Biochemist: Which surface of the target does this minibinder cover? The target is an EthD domain-containing protein from the Colletotrichum gloeosporioides species complex, and the binder has 89 residues.

Target sequence: MVFTSMVLACRKDGISHNEFERRYEQHLVLVEELCGNAMPLKHTRYYPQHGGADDQPIVLFGNNKEMKYDVIVTIEFEDEAAWQKFGAILSEPEAAAKIAADEDGFWDRNQMHVFNVGGVKVWERK

Starting binder: LIMILILARQQLLNTDDRAEKIRILQTAIRKASKELEIVQRKLAEDRRRAAAAGDTSPAAQGLDASGRVNVRLFQNQRRTLQEILRRIQ

Structural biologist: It covers a mostly helical stretch of the target from Glu80 to Asp104, along with Arg109 in a loop and the strand residues Met112, Val114 and Asn116. All the structures and binding changes here come from computation, not from experiment.

Biochemist: Each step is compared with the parent, the best design so far. What does L1G do at the binder's N-terminus?

Structural biologist: It gives a better predicted binder, which becomes the parent. Leucine rests against the target's Trp107 and Met112. Glycine gives up those contacts but keeps the backbone hydrogen bond to target Glu103. Perhaps that bond is more easily accommodated with no side chain to fit in.

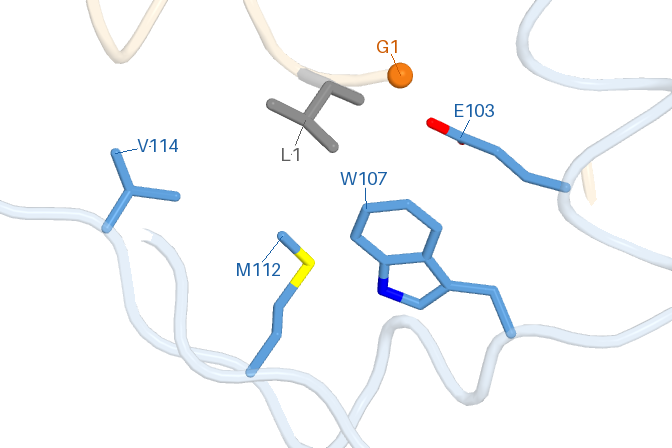
L1G is shown with the old side chain in gray, the new residue in orange, and target Glu103, Trp107, Met112 and Val114 in blue. In every panel, a dashed line is a polar contact in that particular model; only those that persist from model to model count as bonds in the text.

Biochemist: What about E35Y, in helix 2?

Structural biologist: That variant is a poorer predicted binder, so glutamate stays. Tyrosine keeps the contacts with target Pro93 and Ala96 and reaches Ala97, but the binder's Val39 loses that same alanine, and contacts shift along helix 1. The ring may be too bulky to fit without disturbing its neighbors.

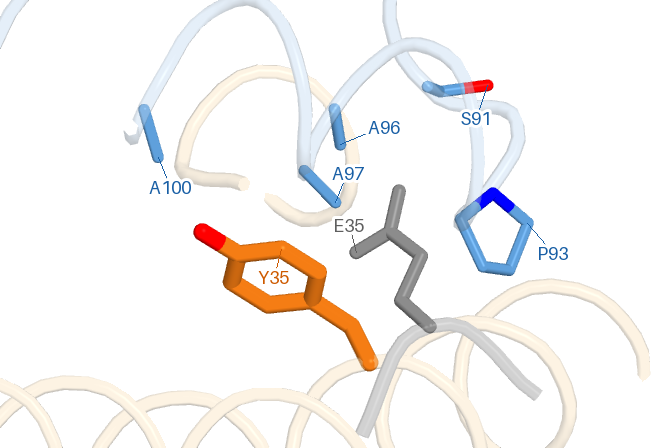
E35Y is shown with target Ser91, Pro93, Ala96 and Ala97.

Biochemist: And L73R, in helix 3?

Structural biologist: It makes a far poorer predicted binder. Leucine lies against the target's Arg109. Arginine still does, and adds a salt bridge to target Asp104, but it brings two positive charges close together. The binder's Asn70 also loses its hydrogen bond to the backbone of target Ala100. Repulsion plausibly outweighs the new bridge.

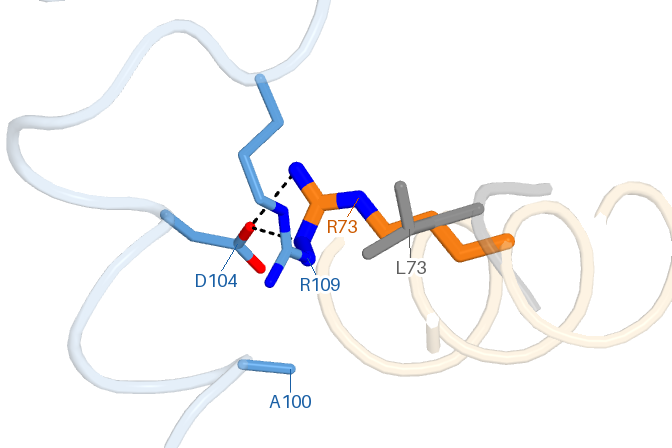
L73R appears beside target Ala100, Asp104 and Arg109.

Biochemist: How does I4Y fare in helix 1?

Structural biologist: It is a far poorer predicted binder. The parent's isoleucine touches target Ser91, whereas the tyrosine variant cannot be placed reliably on the target. The larger ring may not fit, though there are no dependable new contacts to confirm that.

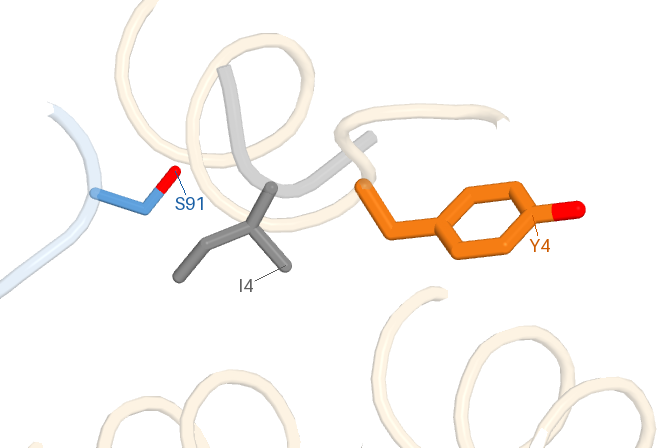
I4Y is drawn with target Ser91.

Biochemist: K34E reverses a charge in helix 2. What follows?

Structural biologist: Predicted binding is about the same, and the parent keeps lysine. Either side chain only grazes the target's Pro93, which suggests that charge matters little at this spot.

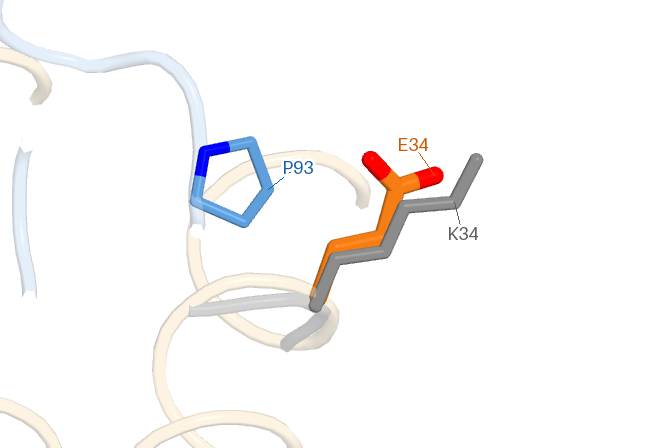
K34E is shown next to target Pro93.

Biochemist: What happens with Q10P, in helix 1?

Structural biologist: The result is a far poorer predicted binder. Glutamine lies against target Glu80 and Trp83 and hydrogen-bonds to Asn116, but with proline no trustworthy bound arrangement emerges. Proline cannot make that side-chain bond and lacks the backbone amide hydrogen a helix needs, so both interface and helix may suffer.

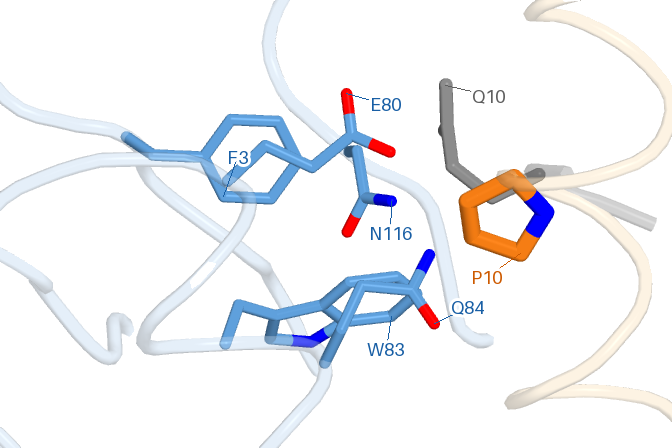
The Q10P variant is laid onto the parent's pose, with target Glu80, Trp83, Gln84 and Asn116.

Biochemist: And V69R, in helix 3?

Structural biologist: This is a better predicted binder, and it is carried forward. Valine only skims the target's Asp104 and Arg109. Arginine forms a salt bridge with Asp104, although it approaches the positive target Lys12, and binder Asn70 loses its bond to the target backbone. The gain could come from the bridge or from removing valine, whose branching near the backbone suits helices poorly.

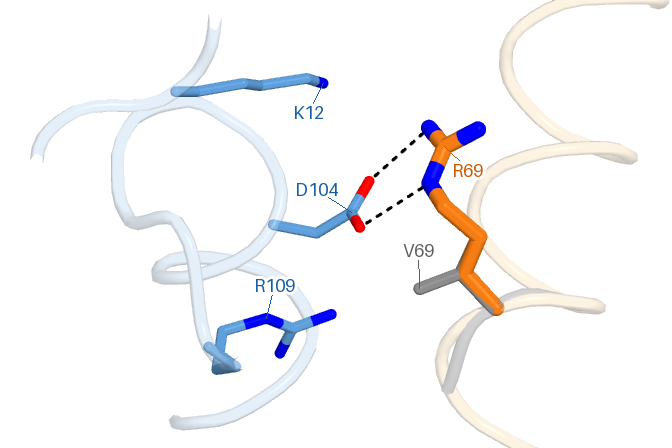
V69R appears with target Lys12, Asp104 and Arg109.

Biochemist: What does G62E do in the same helix?

Structural biologist: It leaves predicted binding essentially unchanged and is not kept. Glycine has no consistent partner on the target. Glutamate forms a salt bridge with target Lys12 but also sits near the negative Asp104, so attraction and repulsion may cancel.

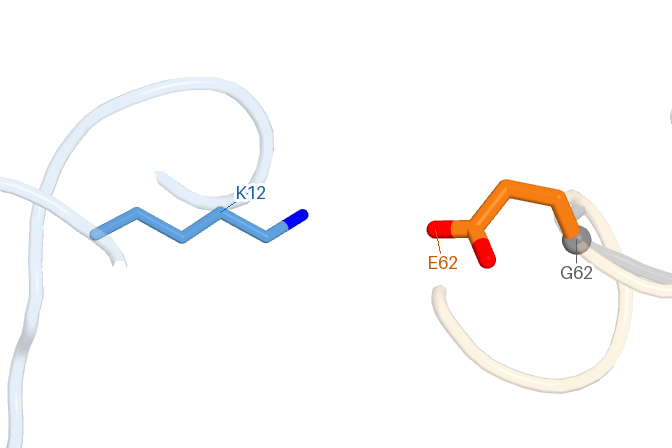
G62E is drawn with target Lys12.

Biochemist: Back in helix 2, how does E35A compare?

Structural biologist: Alanine makes a better predicted binder, the new parent. It keeps the contact with target Pro93 and gives up Ala96, while the binder's Lys31 gains packing and a hydrogen bond with target Ser91. Binder Leu7 shifts from target Gly87 to Ala88, and binder Gln11 loses its hold on target Gln84. A small, helix-friendly residue may let the binder settle more comfortably.

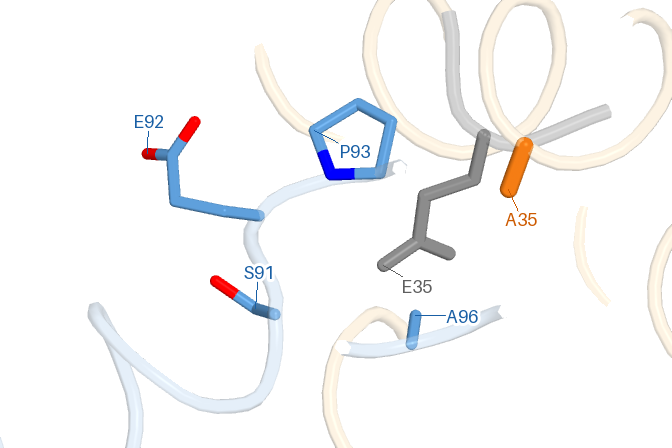
E35A is shown with target Ser91, Glu92, Pro93 and Ala96.

Biochemist: R69K keeps the positive charge. What is the outcome?

Structural biologist: It is a comparable predicted binder, so arginine stays. Lysine remains near target Lys12 and touches Asp104 without forming the salt bridge. That suggests the bridge itself contributes little.

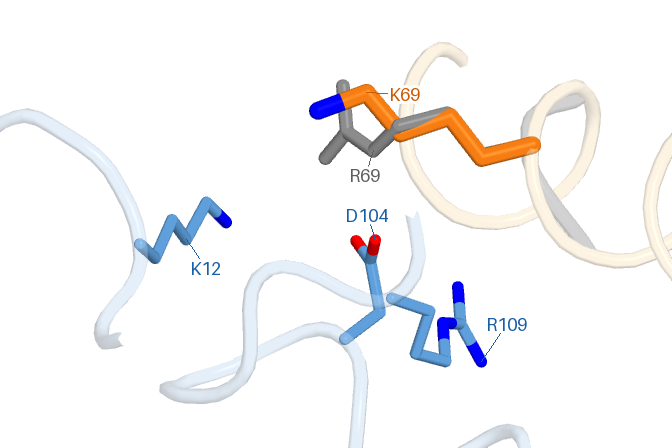
R69K appears beside target Lys12, Asp104 and Arg109.

Biochemist: What about A35Q?

Structural biologist: Glutamine yields a poorer predicted binder. It trades alanine's contact with target Pro93 for one with Ala96 and a hydrogen bond to the Ser91 backbone. Meanwhile binder Lys31 loses its own bond to Ser91, and binder Met3 loses target Leu90. The longer side chain seems to gain its contacts at the expense of others.

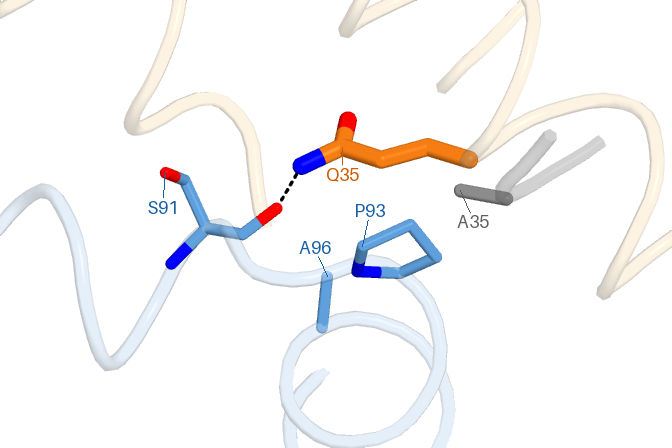
A35Q is drawn with target Ser91, Pro93 and Ala96.

Biochemist: And F74M, in helix 3?

Structural biologist: Predicted binding holds about level, and phenylalanine is retained. Its ring spans the target's Ala96, Ala97 and Ala100, while methionine reaches only Ala96, and contacts around target Ser91 rearrange. The contacts do not explain why the smaller footprint costs so little.

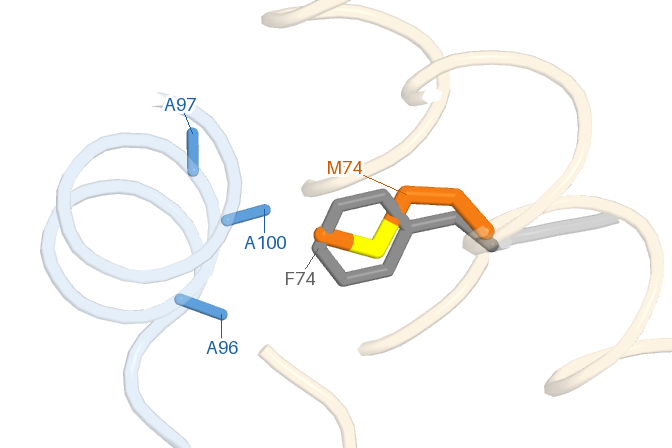
F74M is shown against target Ala96, Ala97 and Ala100.

Biochemist: How does A35P turn out?

Structural biologist: It is a poorer predicted binder than the parent. Proline touches target Pro93 as alanine does, but binder Lys31 loses its hydrogen bond to target Ser91, and binder Ile2 loses target Met112. Proline probably distorts helix 2, so being compact does not appear to be enough.

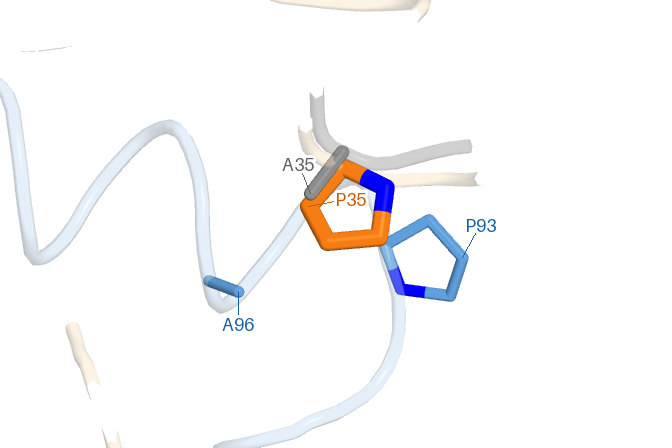
A35P appears with target Pro93 and Ala96.

Biochemist: What comes of N14K, in helix 1?

Structural biologist: The two are similar predicted binders, so asparagine stays. Its hydrogen bond to target Glu80 gives way to packing and a salt bridge from lysine, and binder Gln10 also bonds to Glu80. Charged groups must shed water to pair up, which may offset the benefit.

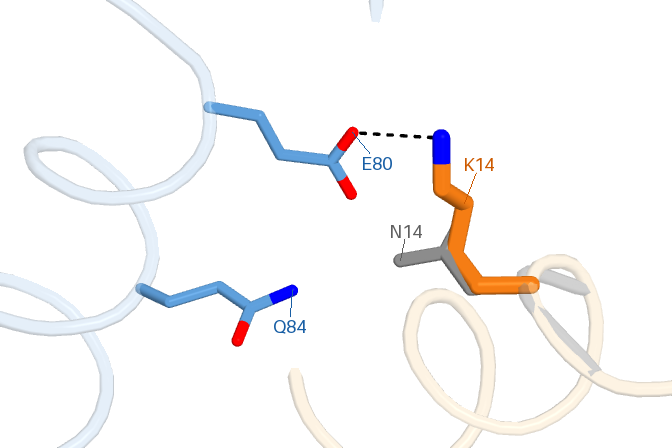
N14K is drawn with target Glu80 and Gln84.

Biochemist: And I6V, earlier in that helix?

Structural biologist: It makes no appreciable difference to predicted binding and is not adopted. Valine is one carbon smaller, yet it meets the target's Trp83 and Val114 just as isoleucine does. Either seems able to cover this hydrophobic patch.

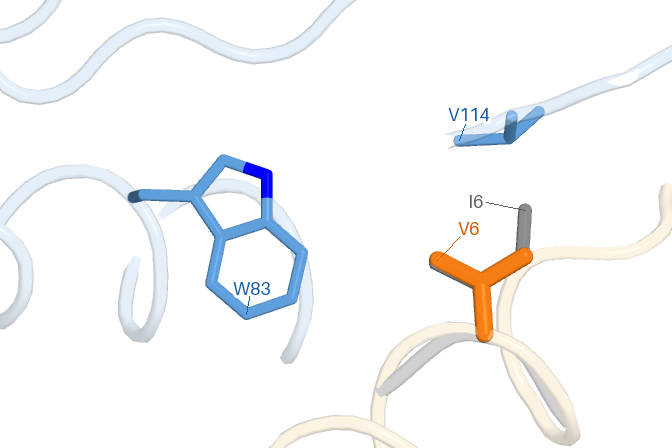
I6V is shown beside target Trp83 and Val114.

Biochemist: Returning to the N-terminus, what does G1K do?

Structural biologist: It produces a poorer predicted binder. Glycine's backbone hydrogen bond to target Glu103 disappears, and lysine makes only glancing contact with Glu103, Arg109 and Met112. Binder Lys31 also loses its bond to target Ser91. Since glycine outranks leucine too, this position seems to do best without a long side chain.

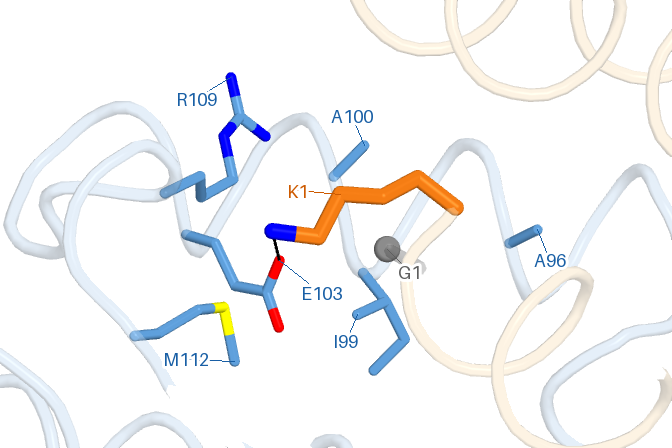
G1K appears with target residues including Glu103, Arg109 and Met112.

Biochemist: What about N70I, in helix 3?

Structural biologist: That is an equivalent predicted binder, near enough, and the parent stands. Asparagine touches target Ala100 and hydrogen-bonds to Arg109. Isoleucine loses the bond but lies across Ala100, Ala101 and Asp104, so broader packing may compensate for the polar contact.

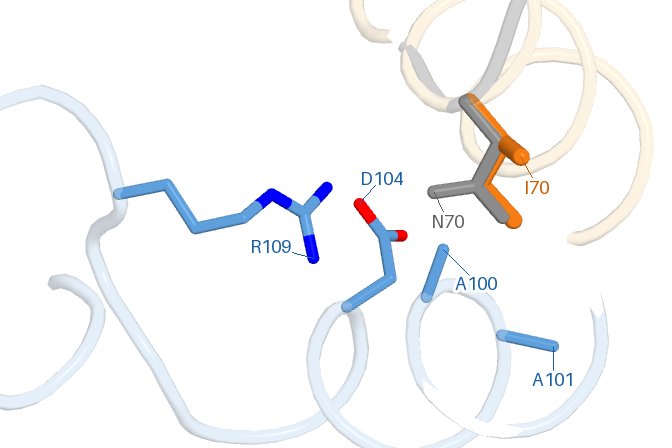
N70I is drawn with target Ala100, Ala101, Asp104 and Arg109.

Biochemist: How does R69A compare?

Structural biologist: Predicted binding stays about the same, and arginine remains. Alanine only brushes target Asp104 and Arg109, losing both the salt bridge and the like-charge approach to target Lys12. With arginine, lysine and alanine all comparable, the earlier gain may owe more to replacing valine with a good helix former than to charge.

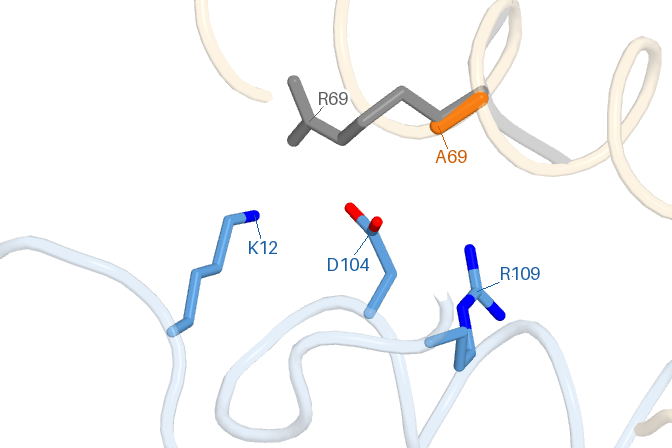
R69A is shown with target Lys12, Asp104 and Arg109.

Biochemist: And Q11Y, in helix 1?

Structural biologist: It is neither a better nor a poorer predicted binder, so glutamine stays. Tyrosine rests on target Gln84, which the parent's glutamine hardly reaches, but binder Lys31 loses its contacts with target Ser91, and binder Met3 swaps packing there for a backbone hydrogen bond. These changes may balance out.

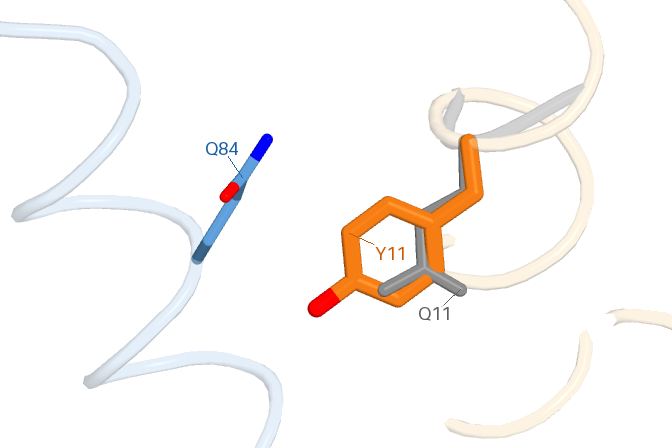
Q11Y appears next to target Gln84.

Biochemist: Which design is best overall?

Structural biologist: The one carrying L1G, E35A and V69R. It is a far better predicted binder than the start, and its interface is modelled with confidence.

Final binder: GIMILILARQQLLNTDDRAEKIRILQTAIRKASKALEIVQRKLAEDRRRAAAAGDTSPAAQGLDASGRRNVRLFQNQRRTLQEILRRIQ

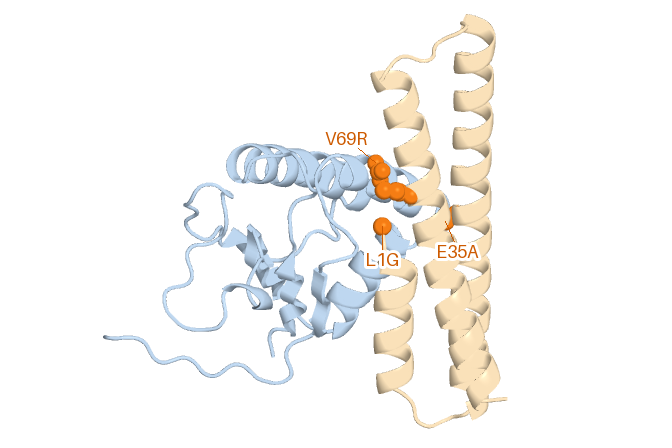
The whole final complex is shown with the target in pale blue, the binder in pale orange, and the side chains that differ from the start as orange spheres.

Biochemist: So what does this target want from a binder?

Structural biologist: The predictions favor glycine at binder position 1, with its backbone bonded to target Glu103, followed by a hydrophobic face on helix 1. There the binder's Met3, Ile4, Ile6 and Leu7 cover the target around Trp83, Ser91 and Val114, with valine also tolerated at 6. Binder Gln10 and Asn14 supply polar partners for target Asn116 and Glu80.

In helix 2 they favor a small alanine at 35 against target Pro93, with binder Lys31 reaching target Ser91 and Glu92, and binder Ile38 and Val39 covering target Ala97. In helix 3, arginine, lysine or alanine suits position 69. Leucine at 73 lies against target Arg109, and phenylalanine or methionine at 74 meets the target's alanine-rich surface.

They disfavor long side chains at 1 and 35, tyrosine at 4, proline at 10 or 35, valine at 69, and arginine at 73 beside the target's own arginine. Extra salt bridges, as at binder positions 14 and 62, bring no clear predicted gain, so fit and helix shape appear to matter more here than added charge pairs.